The target is GEO10396p1, from the melanogaster group.

Target sequence: MSSSSSEAIQLQTNDGVIHTVDMRFALQICPVRNMIMQERQKNLHTDDVIPLPRVDAKNLRFIIKWWTSVQNLDENLLTMGKRKLKQLLTAEHANHQFLLQIILAADYLQMEKFLLISTHLMADALNECESVEEIRRKFFWNKV

Starting minibinder sequence: SMRVHEKIYDLYLEKWKRKYLEDLKKAEEEGEETVEEVERKYAEELKLIEKKFKVLVEAAEKN

Predicted starting complex, target first:
Amino acid sequence: MSSSSSEAIQLQTNDGVIHTVDMRFALQICPVRNMIMQERQKNLHTDDVIPLPRVDAKNLRFIIKWWTSVQNLDENLLTMGKRKLKQLLTAEHANHQFLLQIILAADYLQMEKFLLISTHLMADALNECESVEEIRRKFFWNKV
Amino acid sequence: SMRVHEKIYDLYLEKWKRKYLEDLKKAEEEGEETVEEVERKYAEELKLIEKKFKVLVEAAEKN
Repeated sequence: MSSSSSEAIQLQTNDGVIHTVDMRFALQICPVRNMIMQERQKNLHTDDVIPLPRVDAKNLRFIIKWWTSVQNLDENLLTMGKRKLKQLLTAEHANHQFLLQIILAADYLQMEKFLLISTHLMADALNECESVEEIRRKFFWNKV
Repeated sequence: SMRVHEKIYDLYLEKWKRKYLEDLKKAEEEGEETVEEVERKYAEELKLIEKKFKVLVEAAEKN
């Protein structure tokens, strides 16, 4: 198992875009991790592109950006991961609707660490809203 | 597997419970608020949490 963790994995999002990601990120995606572990158990190596039929390229790129910013953090992952996620959302000018889309994508991908941190951030955001009308505006702004 | 909105609701309710117990303890020890005032405040907040959860469910179902 020496340097095989530096291998690249090809993921195809639902819009057809192919993303080349390193093994460390790929192992964060539960179904991809399970496939890789099964192939290694059988001593098989495949260069097949792995489809992600319910995730678009924008969502995957954002998740990769977050992971890259936190991958070397050992302690306080919840606090630091949440802070980094908030910083990235602000830099992207993202609203709560986008955050929800990212959470749903991570849930589909079964990305346990990202899901933990992103759901905490959403809970904080909802707790900061003082009314139902504020929440509806943030999630359904095109329905006024 | 639990839906995303349910996970978020549980975290939200956990935060509510922690704050409620802290304020209840302060009311008993410090007296700035009465226990009755704290109970009323957090009962109203719980109703708001339930309404916010309904909006989150609607949003999650549209995606």

All structures and outcomes here are computed predictions, not experimental measurements.

## Leu56 to alanine

The starting design is the first running best, and Leu56 in its second helix rests against the target's Phe139. Judge the mutant with alanine in place of Leu56: does binding drop?

Prediction: Yes, it drops sharply. The mutant cannot be placed reliably on the target. Alanine is probably too short to fill the hydrophobic space beside Phe139.

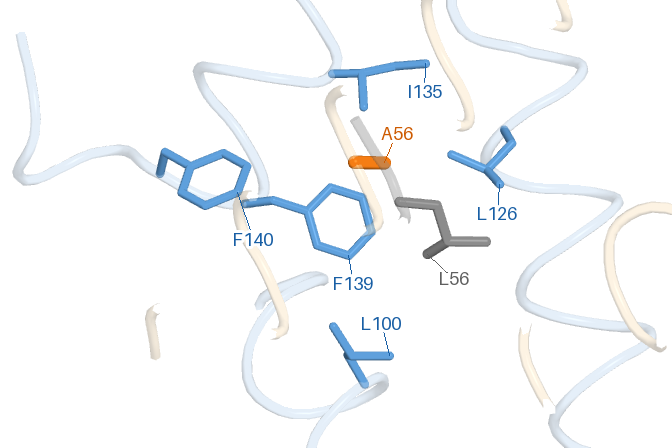
Alanine in place of Leu56, overlaid on the starting pose, with the old side chain gray, the new one orange and target residues including Leu100 and Phe139 blue. The close-ups each come from a single predicted structure, whose polar contacts are dashed; the text counts only contacts that most of the models share.

## Lys52 to arginine

Lys52, in the binder's second helix, hydrogen-bonds to the target backbone at Leu126 and Cys129 and touches Cys129 and Ile135. What is the effect of arginine in its place?

Prediction: Negative. The new contacts are uncertain. Arginine keeps the positive charge, so its broader tip may simply fit this site less well.

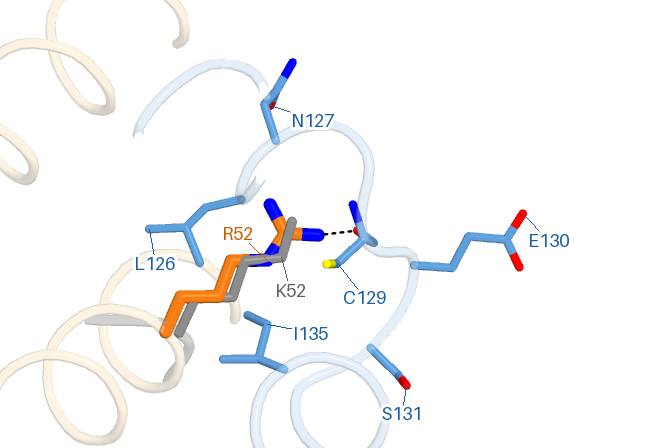
Arginine in place of Lys52, near target Leu126, Cys129 and Ile135.

## Leu56 to aspartate

With aspartate in place of Leu56, the neighbor of target Phe139, does the binder hold on more or less avidly?

Prediction: Far less avidly, it seems. No dependable arrangement of the pair emerges. Burying a short, charged side chain among hydrophobic groups likely costs it its water without offering a partner in return.

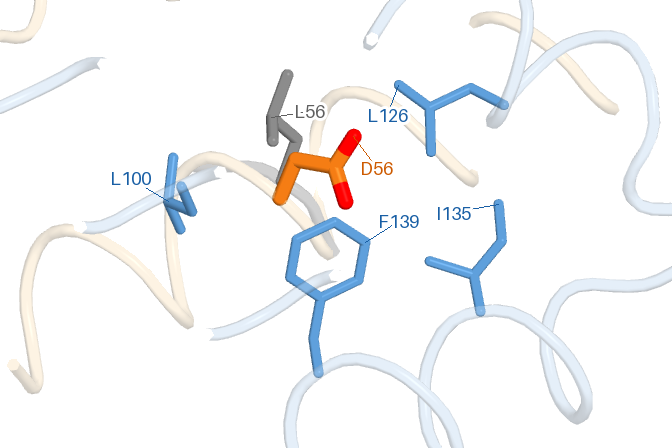
Aspartate in place of Leu56, overlaid on the starting pose beside target Leu100, Leu126 and Phe139.

## Val4 to alanine

Val4, in the binder's first helix, sits against the target's Ile103, Leu104 and Asp107. Judge the mutant with alanine in place of Val4: does binding drop?

Prediction: Yes, it drops. Where this mutant sits is unclear, but losing valine's two methyl groups plausibly leaves the patch less well covered.

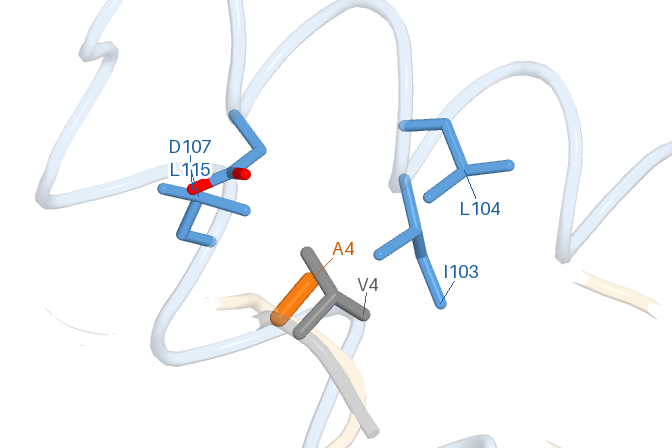
Alanine in place of Val4, with target Ile103, Leu104 and Asp107.

## Val4 to glutamate

What is the effect on binding of glutamate in place of Val4, which touches that same patch of target Ile103, Leu104 and Asp107?

Prediction: Strongly negative. The modelled complex is too uncertain to show new contacts. Glutamate would bring a negative charge close to Asp107 and two hydrophobic side chains, which may explain why it costs more than alanine.

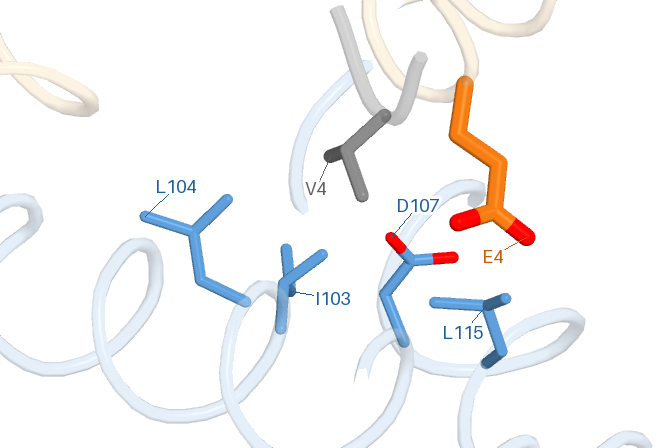
Glutamate in place of Val4, overlaid on the starting pose by target Ile103, Leu104 and Asp107.

## Lys52 to proline

The binder's Lys52 reaches the target backbone at Leu126 and Cys129. With proline in its place, is binding more or less avid?

Prediction: Much less avid, it seems. The mutant has no well-defined position on the target. Proline lacks the backbone hydrogen that a helix relies on, so it probably distorts the binder's second helix.

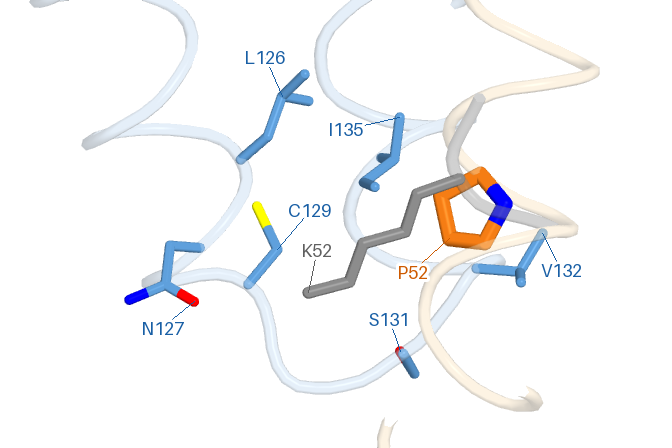
Proline in place of Lys52, overlaid on the starting pose near target Leu126, Cys129 and Ile135.

## Lys52 to isoleucine

Besides making hydrogen bonds, the binder's Lys52 lies against target Cys129 and Ile135. Judge the mutant with isoleucine in its place: does binding drop?

Prediction: Yes, steeply. No trustworthy contacts can be read. Isoleucine gives up the hydrogen bonds, and its branch close to the backbone may keep it from packing well enough to compensate.

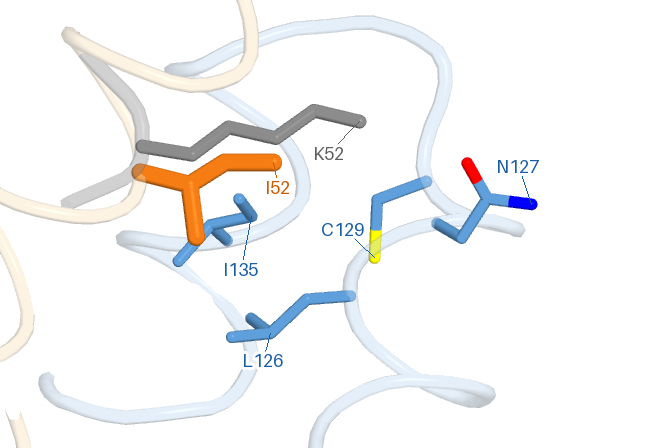
Isoleucine in place of Lys52, overlaid on the starting pose with target Leu126, Cys129 and Ile135.

## Leu56 to glycine

What is the effect of glycine in place of Leu56, the binder residue leaning on target Phe139?

Prediction: Heavily negative. The binding geometry is unresolved. Glycine has no side chain and makes helices more flexible, so both packing and fold may suffer.

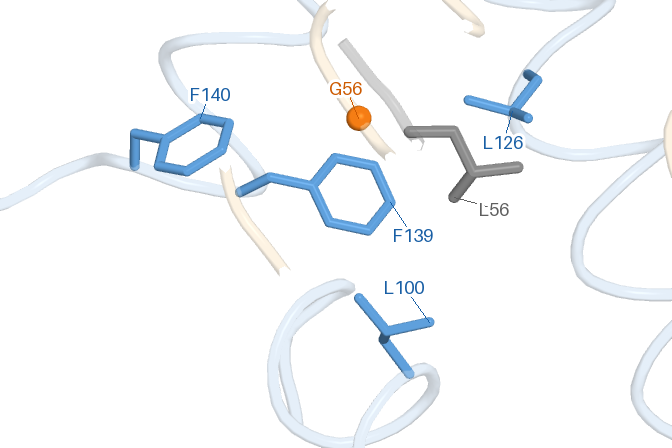
Glycine in place of Leu56, overlaid on the starting pose among target Leu100, Leu126 and Phe139.

## Ile8 to phenylalanine

Ile8, in the binder's first helix, nestles among the target's Thr119, Met122 and Ala123. With phenylalanine in its place, does the binder attach more or less avidly?

Prediction: Far less avidly, it seems. The ring's contacts are in doubt. Both residues are hydrophobic, which suggests that the trouble is too much bulk against the target helix.

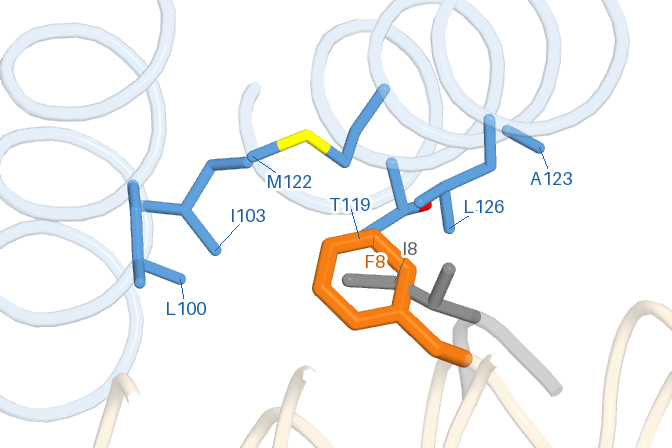
Phenylalanine in place of Ile8, with target Thr119, Met122 and Ala123.

## Glu58 to aspartate

Glu58, in the binder's second helix, forms a salt bridge with target Arg136 and touches Phe140. Judge the mutant with aspartate in its place: does binding drop?

Prediction: Yes, it drops. The mutant's placement is unreliable. Aspartate carries the same charge on a chain one carbon shorter, so it may reach Arg136 less easily, and it is also less suited to a helix.

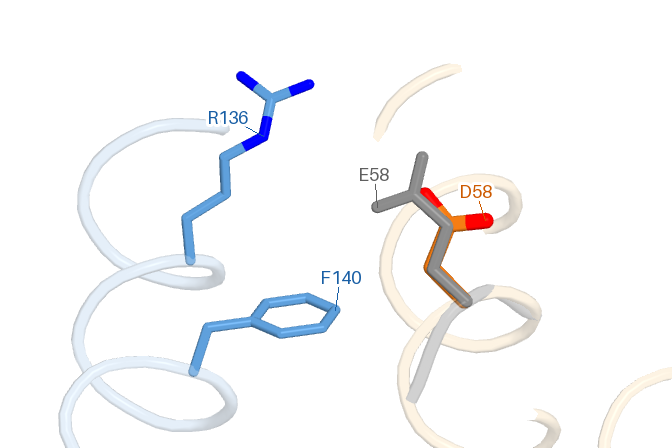
Aspartate in place of Glu58, beside target Arg136 and Phe140.

## Leu56 to arginine

What happens to binding with arginine in place of Leu56, which meets the ring of target Phe139?

Prediction: The effect is strongly negative. No convincing complex forms in the model. Arginine has ample length, so this position seems to require leucine's hydrophobic character and shape as well as its reach.

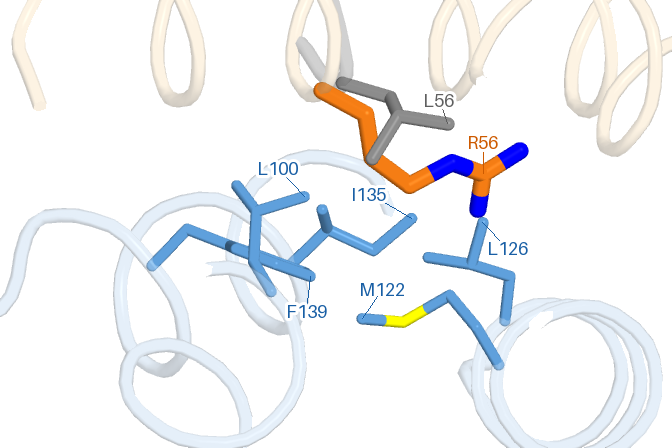
Arginine in place of Leu56, overlaid on the starting pose among target Leu100, Met122 and Phe139.

## Met2 to glutamate, Lys15 to isoleucine

In the binder's first helix, Met2 has no consistent partner, while Lys15 forms a salt bridge with target Asp124 and lies near the like-charged target Lys82. With glutamate in place of Met2 and isoleucine in place of Lys15, is binding more or less avid?

Prediction: Much less avid, it seems, with no clear bound structure. Losing the salt bridge is a plausible cause, but the two mutations cannot be judged separately. The starting design remains the running best.

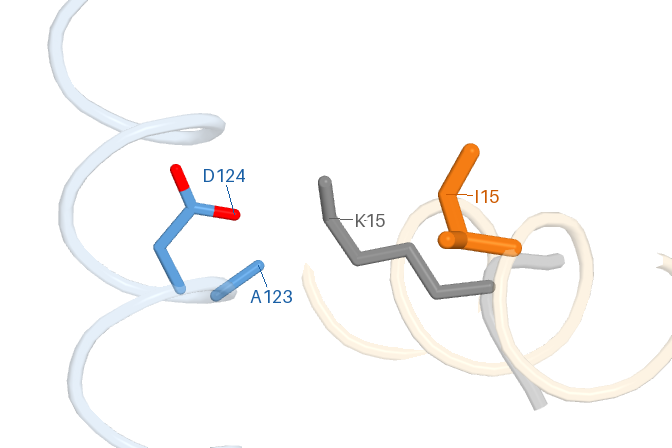
Isoleucine in place of Lys15, overlaid on the starting pose by target Ala123 and Asp124.

## Tyr12 to alanine

Tyr12, in the binder's first helix, touches target Leu126 and Asn127 and hydrogen-bonds to the Leu126 backbone. Judge the mutant with alanine in place of Tyr12: does binding drop?

Prediction: No, it climbs a long way. Ala12 makes a backbone hydrogen bond to target Asn127, and the binder's Leu48 gains contact with target Glu130. The tyrosine ring may have crowded the interface despite its contacts, whereas small, helix-favoring alanine could let the binder settle. This mutant becomes the running best.

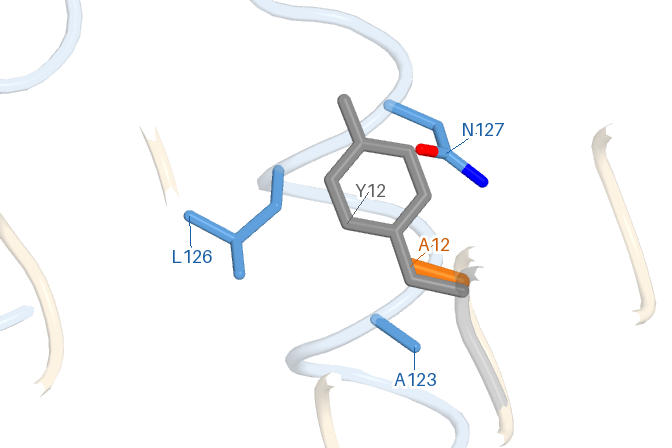
Alanine in place of Tyr12, with target Ala123, Leu126 and Asn127.

## His5 to leucine

His5, in the first helix of the running best, makes no lasting contact with the target. What is the effect of leucine in its place?

Prediction: Positive. Leu5 just grazes target Leu100, and the binder's Ser1 gains a backbone hydrogen bond to target Asp107. So light a touch hardly explains the gain, and leucine may also steady the helix. The running best now carries Leu5 and Ala12.

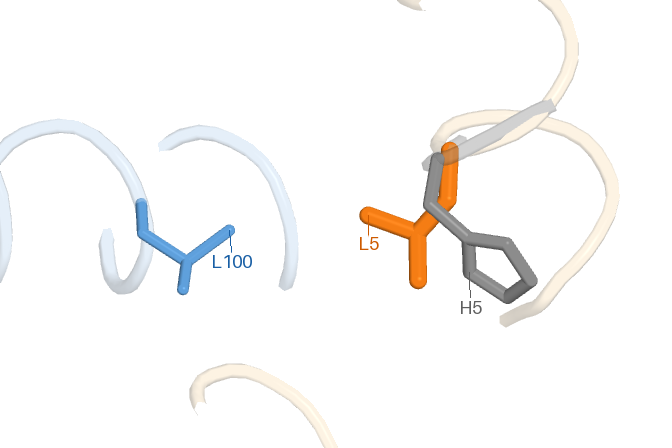
Leucine in place of His5, near target Leu100.

## Leu56 and Ala59 to serine

In the running best, Leu56 contacts target Leu100 and Phe139, and Ala59, one turn along, meets target Phe139 and Phe140. With serine in place of both, does the binder hold on more or less avidly?

Prediction: Far less avidly, it seems. Its position on the target becomes uncertain. Polar hydroxyls probably suit this hydrophobic patch poorly. Given the other mutations of Leu56, that change might suffice, so the cost of Ser59 is unknown.

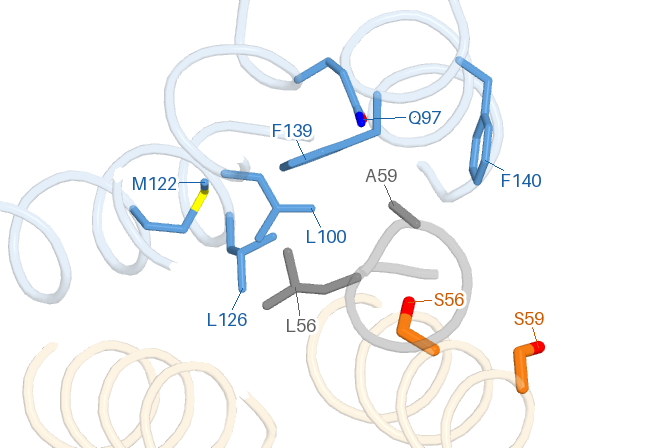
Serines in place of Leu56 and Ala59, overlaid on the earlier design's pose near target Leu100, Phe139 and Phe140.

## Val4 to asparagine

Val4 of the running best touches target Ile103 and Asp107. Judge the mutant with asparagine in its place: does binding drop?

Prediction: Yes, it drops. Asn4 hydrogen-bonds to target Asp107 and touches Leu115, but leaves Ile103. The binder's Lys15 also loses a hydrogen bond to target His120 and its packing against Ala123 and Asp124. The new polar bond apparently cannot make up for valine's hydrophobic fit.

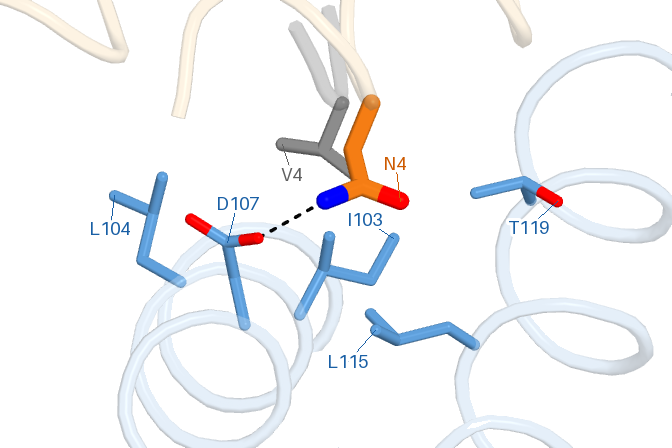
Asparagine in place of Val4, with target Ile103, Asp107 and Leu115.

## Val55 to glutamate

Val55, in the binder's second helix, lies against target Ile135, Arg136 and Phe140. What is the effect of glutamate in its place?

Prediction: Negative. Glu55 touches target Val132, Ile135 and Arg136 and forms a salt bridge with Arg136. However, the binder's Glu58 loses its own bridge to Arg136 and its contact with Phe140, and the binder's Ala59 parts from target Phe139. The two glutamates seem to compete for one arginine, at the expense of packing.

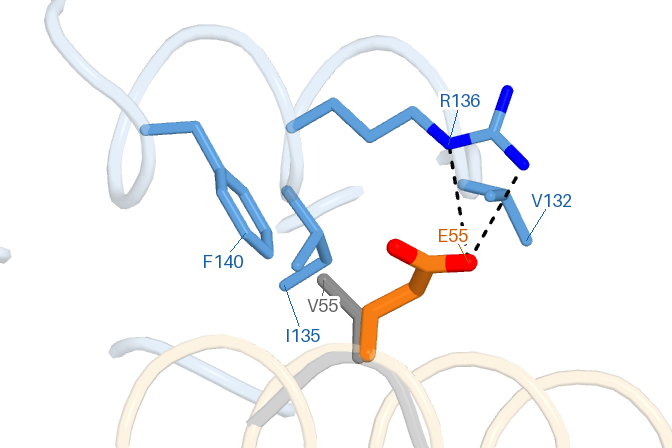
Glutamate in place of Val55, among target Val132, Ile135, Arg136 and Phe140.

## Lys52 to leucine, Asn63 to glutamine

In the running best, Lys52 hydrogen-bonds to the backbone of target Leu126 and Cys129 and touches both, along with Ile135. Asn63, at the binder's tail, hydrogen-bonds to target Gln97 and Gln101 and touches Leu104. With leucine in place of Lys52 and glutamine in place of Asn63, is binding more or less avid?

Prediction: More avid, it seems. Both positions lose their hydrogen bonds, but Leu52 fits among target Leu126, Cys129, Val132 and Ile135, and Gln63 stays against Leu104. The binder's Ala12 and Lys15 gain packing with target Leu126 and Asn127, respectively. In exchange, its Ser1 loses the bond to target Asp107, its Lys15 leaves target His120 and Ala123, and its Lys62 approaches the like-charged target Arg136.

Leucine branches farther from the backbone than isoleucine and is more at home in a helix, so it may fill this site where isoleucine could not. Still, isoleucine was tried in the starting design, and neither mutation here is tested alone. Both are carried forward.

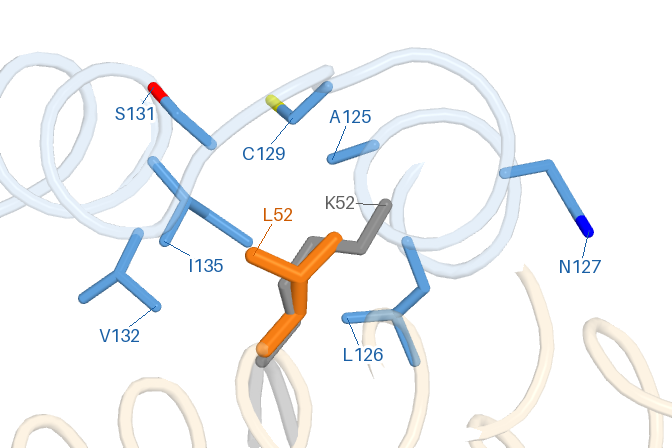
Leucine in place of Lys52, among target Leu126, Cys129, Val132 and Ile135.

## What this target wants

The best design overall carries Leu5, Ala12, Leu52 and Gln63. It has a confidently modelled interface and is predicted to bind far better than the start.

Final sequence: SMRVLEKIYDLALEKWKRKYLEDLKKAEEEGEETVEEVERKYAEELKLIEKLFKVLVEAAEKQ

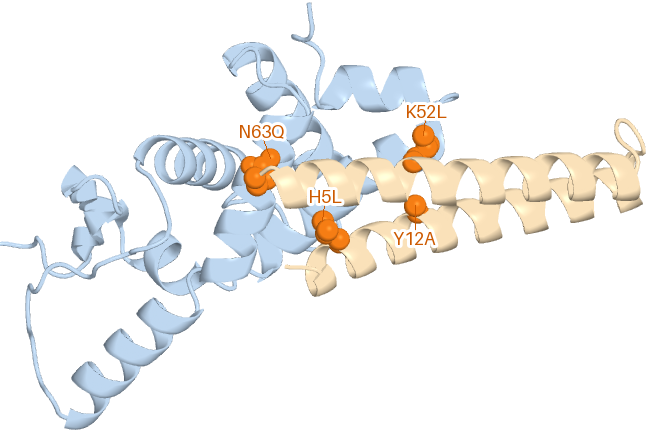
The whole final complex, with the target pale blue, the binder pale orange and side chains that differ from the start shown as orange spheres.

The predictions favor two binder helices presenting a closely fitted hydrophobic face. On the first, Val4 covers target Ile103, while Ile8 and Leu11 lie along the target helix from Thr119 to Ala123. Position 12 does much better with alanine than with tyrosine, and position 5 prefers leucine to histidine.

On the second helix, Leu56 meets target Leu100, Met122 and Phe139, and every replacement tried is predicted to cost heavily. The binder's Val55 and Ala59 extend this nonpolar face toward target Ile135 and Phe140, and Leu52 is favored at least when paired with Gln63. Two salt bridges flank the packing, from binder Lys15 to target Asp124 and from binder Glu58 to target Arg136.

In the binder, the predictions disfavor smaller, polar or charged residues at positions 4 and 56, phenylalanine at 8, a competing acid at 55, a shorter acid at 58, and proline, isoleucine or arginine at 52. Overall, they tend to reward side chains of fitting size and shape over an extra hydrogen bond or salt bridge that disturbs the surrounding contacts.